# Mutating a minibinder against phosphoenolpyruvate--glycerone phosphotransferase

The target was phosphoenolpyruvate--glycerone phosphotransferase from Selenomonadaceae, or possibly one domain of it: MTRLKDAVEHIAKAIISQKDYLNMLDKAIGDGDHGNNMAIGFTAALEDIENMNDDGNPSKVLKAIGTAFSENVGGAAGPLYAAAFNRASKACDENTSFTIDSVIKVLGEAIEAIKKRGRVKPGEKTMLDVLLPVYEVFVKGKEKDMTLFQCLGEASRAAKEGADYTRTISASKGRASYLGIRSIGHQDPGATSSLIMVRELYNFFQR

The starting design was a minibinder of 74 residues: EKFSDYMSKEEFMEFFGMHMIYGKRNGIDPEEAWKNFARQIVKLFPNPSDEILQEIADWLGMTLEELKQTLREQ

Co-folded model of the target and the binder:
């Protein structure tokens, strides 16, 4: 089974390569630095993961990402992603394998951290509009006895639908909330980076 | 001033489609998803004129009275 480290490297490289696209989306409704923030956080995370002794431990890999964001990324983004990845890291240990059950547990904790730290609800033009549909794919996939790979494929589609959906709504939080109707038509950068992560996780296991 | 000053009908229908797809993913009844989209669009205007409401209603395929009823139902 492929280690989480290798999946994280694939995802991080995809995020970093799309830095300018994410900044462009963020310029339309925000500060224009989302891509920079993600690139800084994931570059630091990759460096830490490459140098760690216990890189086969999913909990420690996720913790390294959280630490990288808390130490290197400022503004609201750093603490938010740090809280999400730190909560995710506490939901697993060195014996956790990549299964539908472990995804439900780990992603569920990350979502709760985002809700609390960001003080956001579904439908407010944020990354939650991607992550919640993705989470539900895994919950329903377990009920339907779907395979992990089938869930990853459906999650990639749900993530795309969620990111598209953010174009149809106005923001309730952050700088974008002052735009009102002018935020309509613009895809949320946080939802988009979440889509990239979900889609590239699926692509990684498809190869 | 006019709703069409903010969004073309083509853009509106595209976004309506995205909203309906998202609602279906989340198990939302199509009629309720339709009404939710109407509520979301109208709330962007603190005090919308009947002209703005009529344009929105026309593009959604409902009467002005159906739209106003939808807004009251929350």
């Amino acid at each position: 089974m492929t280690r989480l480290k290798d999946a994280v490297e694939h995802i991080a490289k995809a995020i970093i390569s799309q830095k300018d696209y994410l900044n462009m989306l963020d310029k339309a409704i925000g500060d224009g630095d989302h891509g920079n923030n993600m690139a800084i956080g994931f570059t630091a995370a990759l460096e830490d993961i490459e140098n760690m002794n216990d890189d086969g431990n999913p909990s420690k890999v996720l913790k390294a990402i959280g630490t990288a964001f808390s130490e290197n990324v400022g503004g609201a983004a750093g603490p938010l992603y740090a809280a999400a990845f730190n909560r995710a890291s506490k939901a697993c240990d060195e014996n956790t394998s990549f299964t539908i059950d472990s995804v439900i547990k780990v992603l569920g904790e990350a979502i709760e951290a985002i809700k609390k730290r960001g003080r956001v609800k579904p439908g407010e033009k944020t990354m939650l509009d991607v992550l919640l549909p993705v989470y539900e794919v895994f919950v329903k996939g377990k009920e339907k006895d779907m395979t992990l790979f089938q869930c990853l494929g459906e999650a990639s589609r749900a993530a795309k639908e969620g990111a598209d959906y953010t174009r149809t709504i106005s923001a309730s939080k952050g700088r974008a909330s002052y735009l009102g109707i002018r935020s309509i038509g613009h895809q949320d950068p946080g939802a988009t980076s979440s889509l990239i992560m979900v889609r590239e996780l699926y692509n990684f296991f498809q190869r | 001033e006019k709703f069409s000053d903010y969004m073309s009908k083509e853009e509106f229908m595209e976004f309506f489609g995205m909203h309906m797809i998202y609602g279906k993913r989340n198990g939302i009844d199509p009629e309720e998803a339709w009404k939710n989209f109407a509520r979301q669009i109208v709330k962007l205007f603190p005090n919308p004129s009947d002209e703005i409401l009529q344009e929105i209603a026309d593009w959604l395929g409902m009467t002005l009275e159906e739209l106003k009823q939808t807004l009251r139902e929350q």

No binder was made or tested, and all structures and outcomes were computed.

The site was a mostly helical surface with adjoining loops. Along the binder's first helix, F15, M18, H19, I21 and Y22 covered a strip of the target that included P133, E161, Y165 and T168. Salt bridges flanked this strip, joining binder E14 to target R167 and binder R25 to target E154 and E161. Binder L44, on the second helix, lay against target I181 and I184. Each mutant was built on and compared with the reference, meaning the best design up to that point.

1. F15->L replaced a first-helix phenylalanine that rested on target T168, I184 and G185. Carrying this mutation, the design was predicted to bind far more strongly than the start, and it became the reference. The leucine touched target R167, T168 and G185. Binder H19 and F37 now also reached target T168, with H19 forming a hydrogen bond, while some contacts made by binder Y6, M18 and Y22 were lost. A smaller hydrophobic side chain may have let its neighbours close around the threonine, at least in this background.

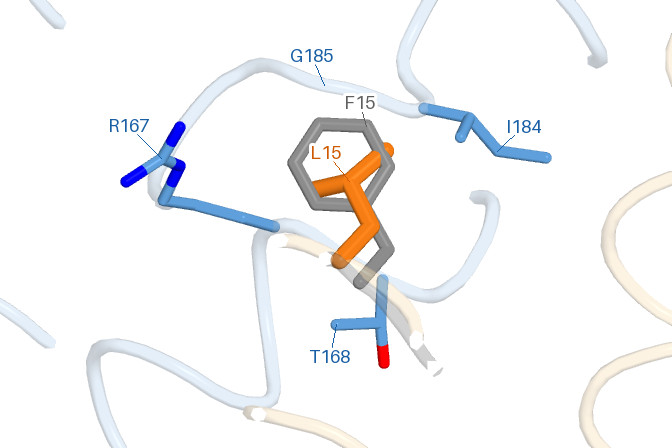
F15->L is shown with target R167, T168, I184 and G185, with the old side chain gray, the new one orange and target residues blue. The close-ups each come from a single predicted structure, whose polar contacts are dashed; the text goes by what most predictions agree on, which may be fewer bonds.

2. L44->F changed the second-helix leucine that lay against target I181 and I184. In the computational screen, it was predicted to weaken binding, so L44 stayed. The phenylalanine touched the same isoleucines, and the contacts alone did not explain the loss. A flat, rigid ring perhaps fitted their branched surfaces less well than leucine did.

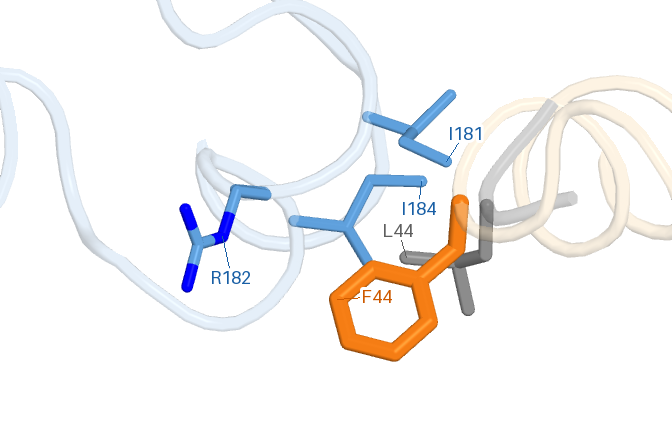
L44->F is shown with target I181, R182 and I184.

3. N26->M replaced a first-helix asparagine that only grazed target P133. With it applied, modelled binding was greatly enhanced, and the mutant became the reference. The methionine spread over target L132, P133 and E136, and binder R25 settled against target E154. A longer, flexible, nonpolar side chain probably covered surface that the short amide could not reach.

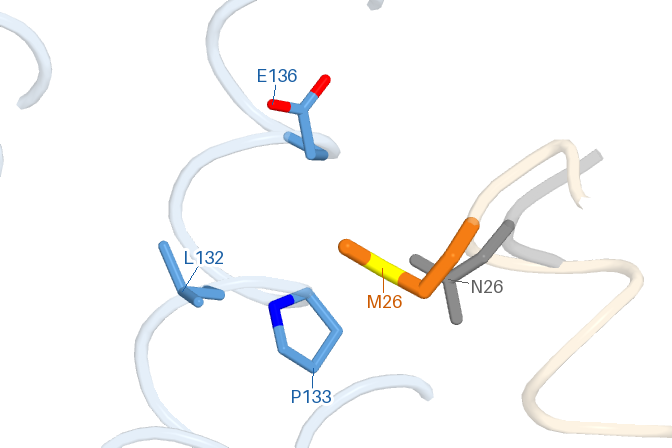
N26->M is shown with target L132, P133 and E136.

4. F37->T removed a second-helix ring that leaned on target T168. The computed verdict was a large loss in affinity, and F37 was kept. The threonine had no lasting contact with the target, and binder Q40 lost its hydrogen bond to the backbone of target S170, although binder M18 regained contact with target T168. The ring may have helped position the second helix. Threonine, being branched close to the backbone, is also generally less suited to helices.

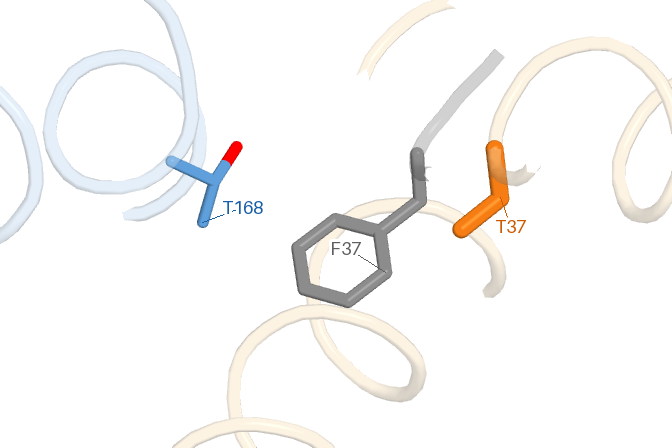
F37->T is shown with target T168.

5. L15->F put phenylalanine back in place of the leucine touching target R167 and T168, now with binder M26 present. Carrying it, the design was expected to bind about as well as the reference, which kept L15. The ring returned to target T168, I184 and G185. Binder H19 and F37 lost their hold on target T168, while binder M18 reached it and binder R25 reached target V137. The contacts did not explain why this differed from the first mutant. Leucine's advantage may have depended on the rest of the sequence, and the contacts it had brought were apparently not indispensable.

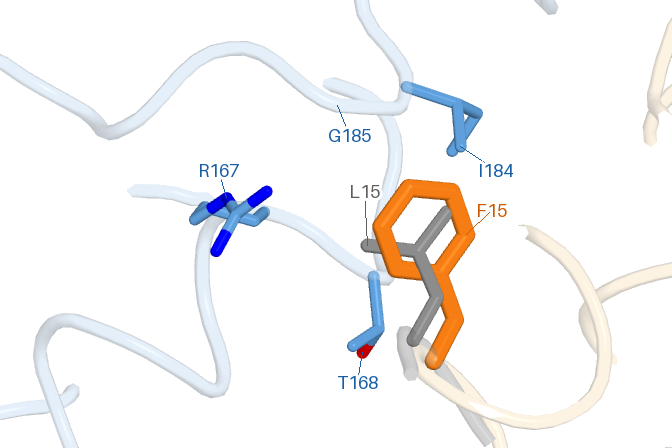
L15->F is shown with target R167, T168, I184 and G185.

6. Q40->D altered a second-helix glutamine that lay on target I169 and hydrogen-bonded to the backbone of target S170. The screen predicted weaker binding, and Q40 remained. The aspartate only brushed target I169, and binder F37 came away from target T168. Aspartate was probably too short to reach this loop properly, and its charge would be costly to shield from water.

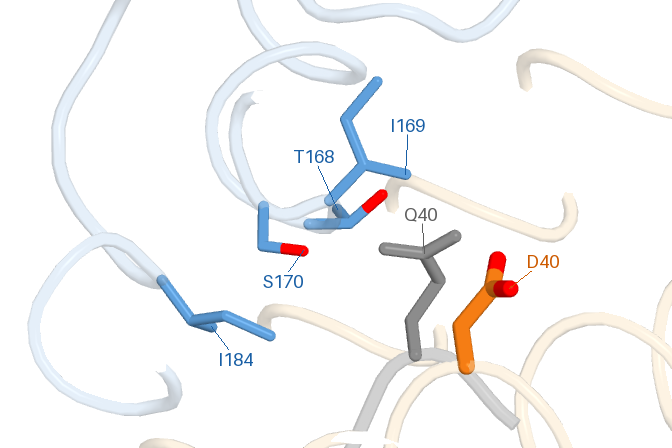
Q40->D is shown with target T168, I169, S170 and I184.

7. I41->V trimmed a second-helix isoleucine in marginal contact with target I184. With it applied, predicted binding was roughly maintained, and the reference stood. The valine made the same faint contact, so the missing carbon had probably contributed little to the interface.

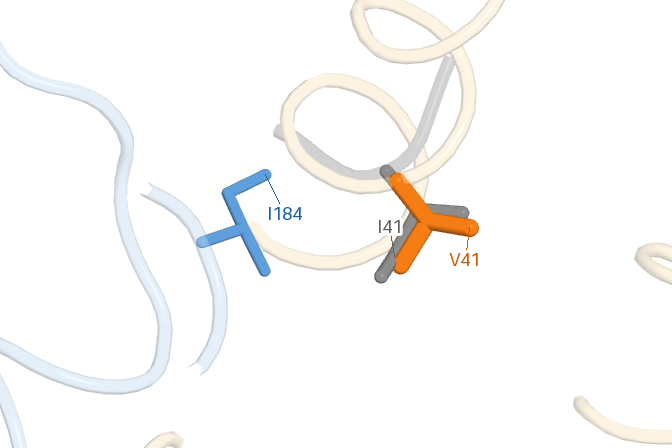
I41->V is shown with target I184.

8. P46->A changed a loop proline that had no consistent partner on the target. The computed verdict was no real difference in affinity, and P46 stayed. Alanine found no partner either, which suggested that binding depended little on this side chain or on the stiffness that proline gives a loop.

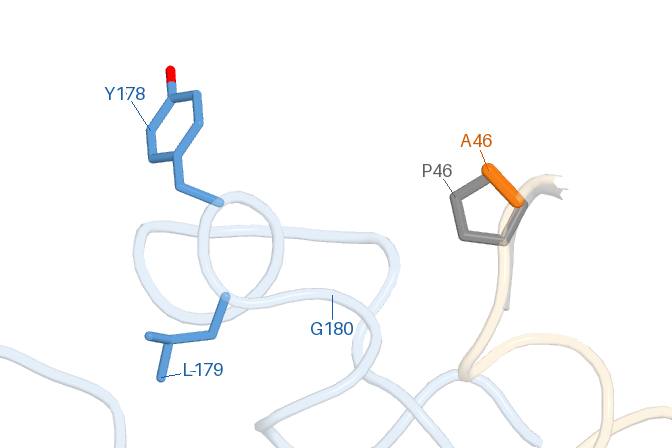
P46->A is shown with target Y178, L179 and G180.

9. L15->A + R25->M changed the first helix in two places. The leucine had touched target R167 and T168, while the arginine had lain along target E154 and A158 and formed salt bridges with E154 and E161. Carrying both mutations, the design was predicted to be a far weaker binder and was set aside. Its pose shifted. The alanine touched only target T168, and the methionine met target P133, A158 and E161, with a backbone hydrogen bond to target K140. Binder M18, H19 and I21 each lost some earlier contact, though M18 and Y22 found new ones. Lost bulk and lost charge pairing were both plausible causes, and this mutant could not separate them.

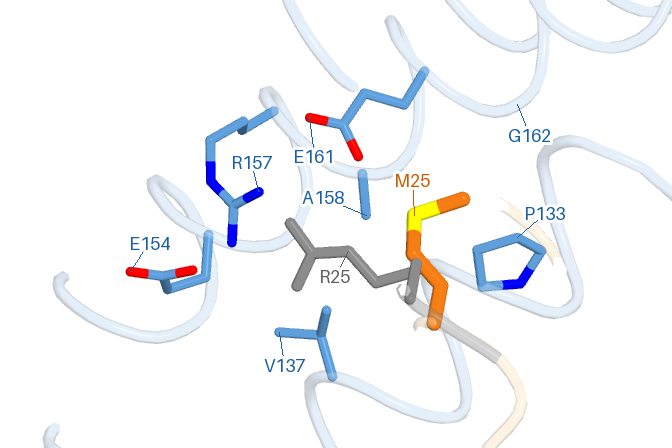
R25->M is shown with target P133, V137, E154, R157, A158, E161 and G162.

10. L15->Q put a polar amide where leucine had met target R167 and T168. In the screen, it was predicted to weaken binding greatly, and it was not kept. The glutamine touched target T168 and I184 and hydrogen-bonded to the T168 backbone. However, binder F37 left target T168, and binder Q40 lost its bond to the backbone of target S170. The new hydrogen bond probably did not repay the cost of taking an amide out of water and disturbing its neighbours.

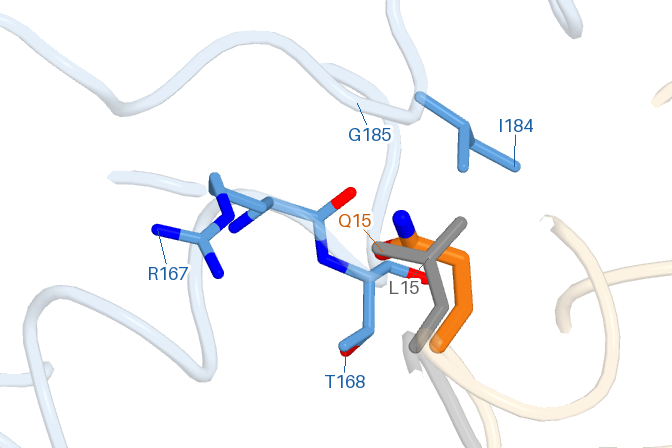
L15->Q is shown with target R167, T168, I184 and G185.

11. L15->R placed a long, positive side chain at the same spot against target R167 and T168. With it applied, computed binding was sharply reduced, so leucine stayed. The arginine lay on target T168 and I184 and hydrogen-bonded to the I184 backbone, while binder M18 replaced F37 as a contact of target T168. A partly buried charge close to the target's own R167 was likely unfavorable.

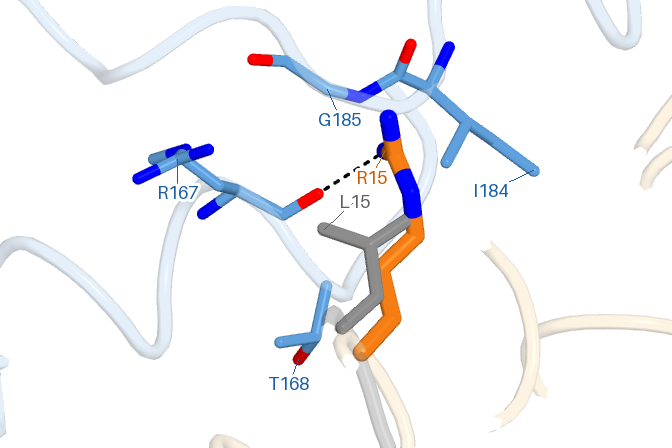
L15->R is shown with target R167, T168, I184 and G185.

12. R25->L + Q40->T replaced both the arginine paired with target E154 and E161 and the glutamine that held target I169 and S170. The computed verdict was a loss in affinity, and neither mutation was carried forward. The leucine rested on target P133 and A158 without salt bridges, the threonine only skimmed target T168, I169 and I184, and binder F37 lost touch with target T168. Each mutation removed polar interactions, so either or both could have been responsible.

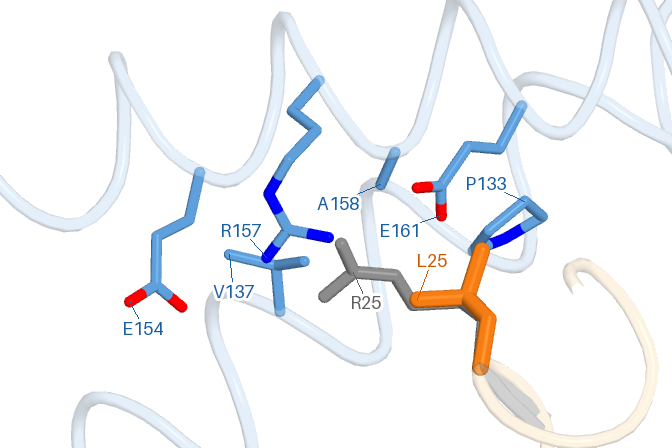
R25->L is shown with target P133, V137, E154, R157, A158 and E161.

13. Y22->E replaced the first-helix tyrosine seated on target P133, G162 and Y165. Carrying it, the design was predicted to bind far more weakly, and Y22 was retained. The mutant could not be placed reliably on the target, so its contacts were unknown. It probably suffered from losing a broad ring and from bringing negative charge near target D129 and E161.

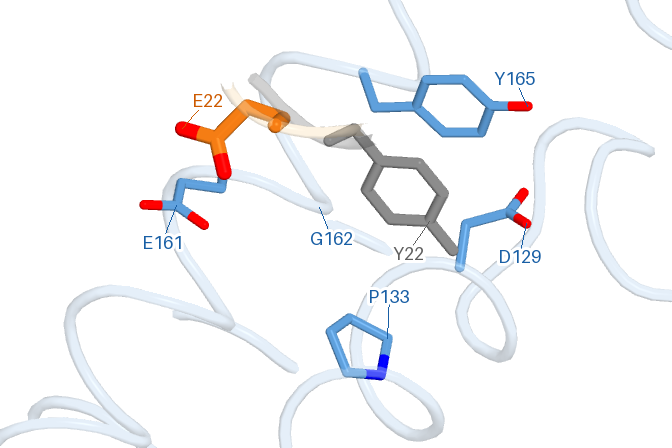
Y22->E, laid onto the reference's pose, is shown with target D129, P133, E161, G162 and Y165.

14. E11->D + H19->L changed a first-helix glutamate with no stable target contact, along with the histidine that touched target Y165 and T168 and hydrogen-bonded to the latter. The screen predicted much weaker binding, and the pair was dropped. The aspartate also lacked a steady partner, the leucine kept only target Y165, and binder Q40 slipped off target I169. H19->L was the likelier cause but was never tried alone. The lost hydrogen bond was also an incomplete explanation, since the fifth mutant had tolerated its loss.

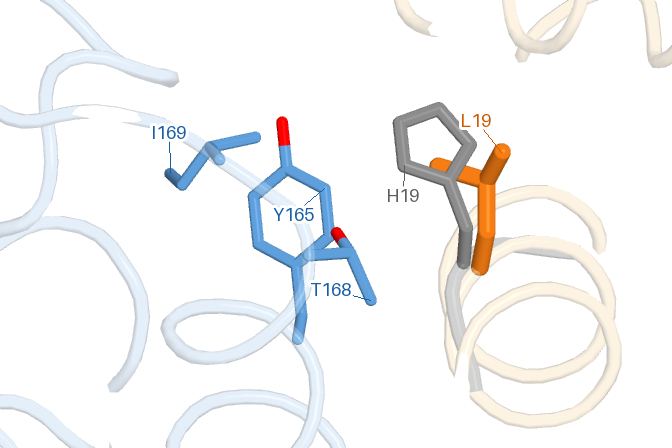
H19->L is shown with target Y165, T168 and I169.

15. L15->G removed the whole side chain that touched target R167 and T168. With it applied, predicted binding was greatly reduced, and the reference was unchanged. The glycine scarcely reached target T168, and binder H19 and F37 lost their contacts there, although binder M18 and R25 picked up others. Glycine probably left a gap in the interface and may also have loosened the helix.

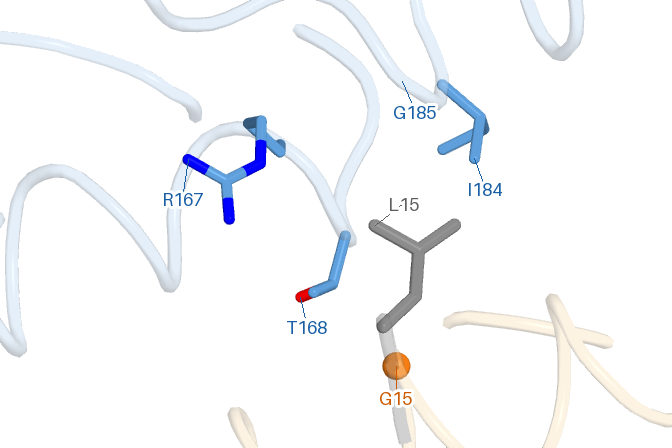
L15->G is shown with target R167, T168, I184 and G185.

16. W34->R + N36->D changed two second-helix residues, neither in regular contact with the target. The computed verdict was a gain in affinity, and this mutant became the reference. The new side chains did not engage the target either, and binder R25 lost its packing against target E154 while keeping the salt bridge. The contacts did not explain the gain. An effect on the binder's own fold or surface was possible, but neither mutation could be credited alone.

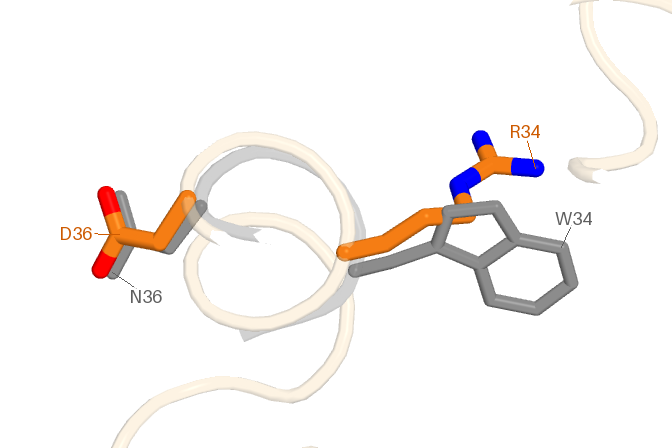
W34->R + N36->D is shown, with no target residue near enough to be drawn.

17. L15->Q was applied to this new reference, in which the leucine touched target R167, T168 and G185. Carrying it, the design was again predicted to be a far weaker binder, and L15 stayed. The glutamine touched only target T168, and binder Q40 lost a hydrogen bond to target S170. A large loss in both backgrounds supported the inference that this spot suited a nonpolar side chain.

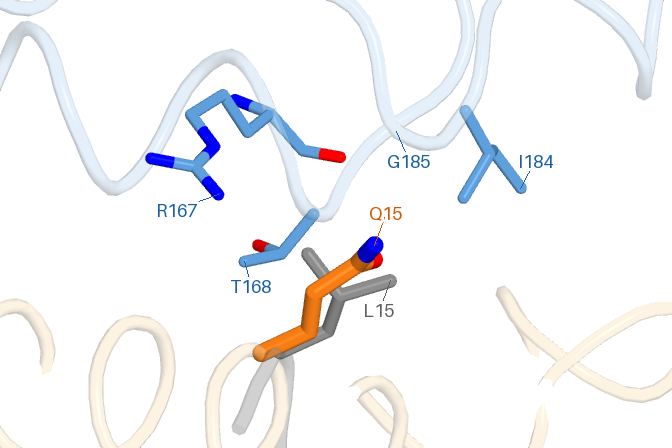
L15->Q is shown with target R167, T168, I184 and G185.

The best design overall was the sixteenth mutant, which carried F15->L + N26->M + W34->R + N36->D and was predicted to bind far more strongly than the start, with a confidently modelled interface.

Its sequence was: EKFSDYMSKEEFMELFGMHMIYGKRMGIDPEEARKDFARQIVKLFPNPSDEILQEIADWLGMTLEELKQTLREQ

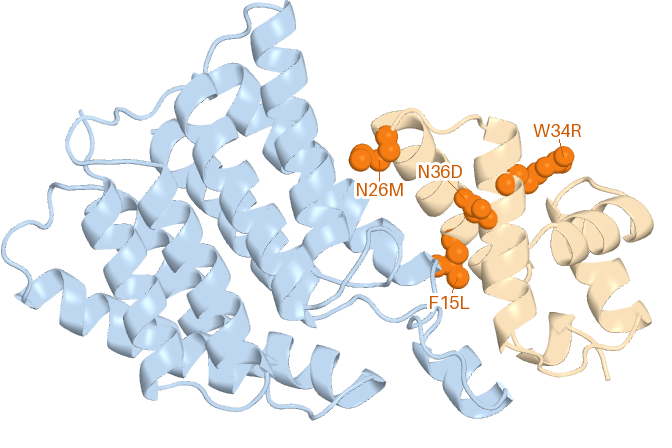
The whole final complex is shown with the target pale blue, the binder pale orange and the side chains that differ from the start as orange spheres.

Taken together, the predictions favored a first helix that laid substantial nonpolar side chains along the target from P133 to T168. Binder position 15 needed hydrophobic bulk, supplied by leucine or, once M26 was present, about equally by phenylalanine. Methionine suited position 26, where it reached target L132 and P133, and tyrosine suited position 22 far better than glutamate. The predictions also favored keeping binder H19 beside target T168 and binder R25 opposite target E154 and E161, although that evidence came only from double mutants.

On the binder's second helix, they favored an aromatic F37, a Q40 long enough to hydrogen-bond to target S170, and an aliphatic L44 against target I181 and I184, along with the pair R34 and D36 outside the interface. Binder positions 41 and 46 tolerated the changes tried. The predicted choices to avoid were glycine, glutamine or arginine at 15, an acid at 22 or 40, threonine at 37 and phenylalanine at 44. At position 15 in particular, a new hydrogen bond did not make up for lost nonpolar packing in the models.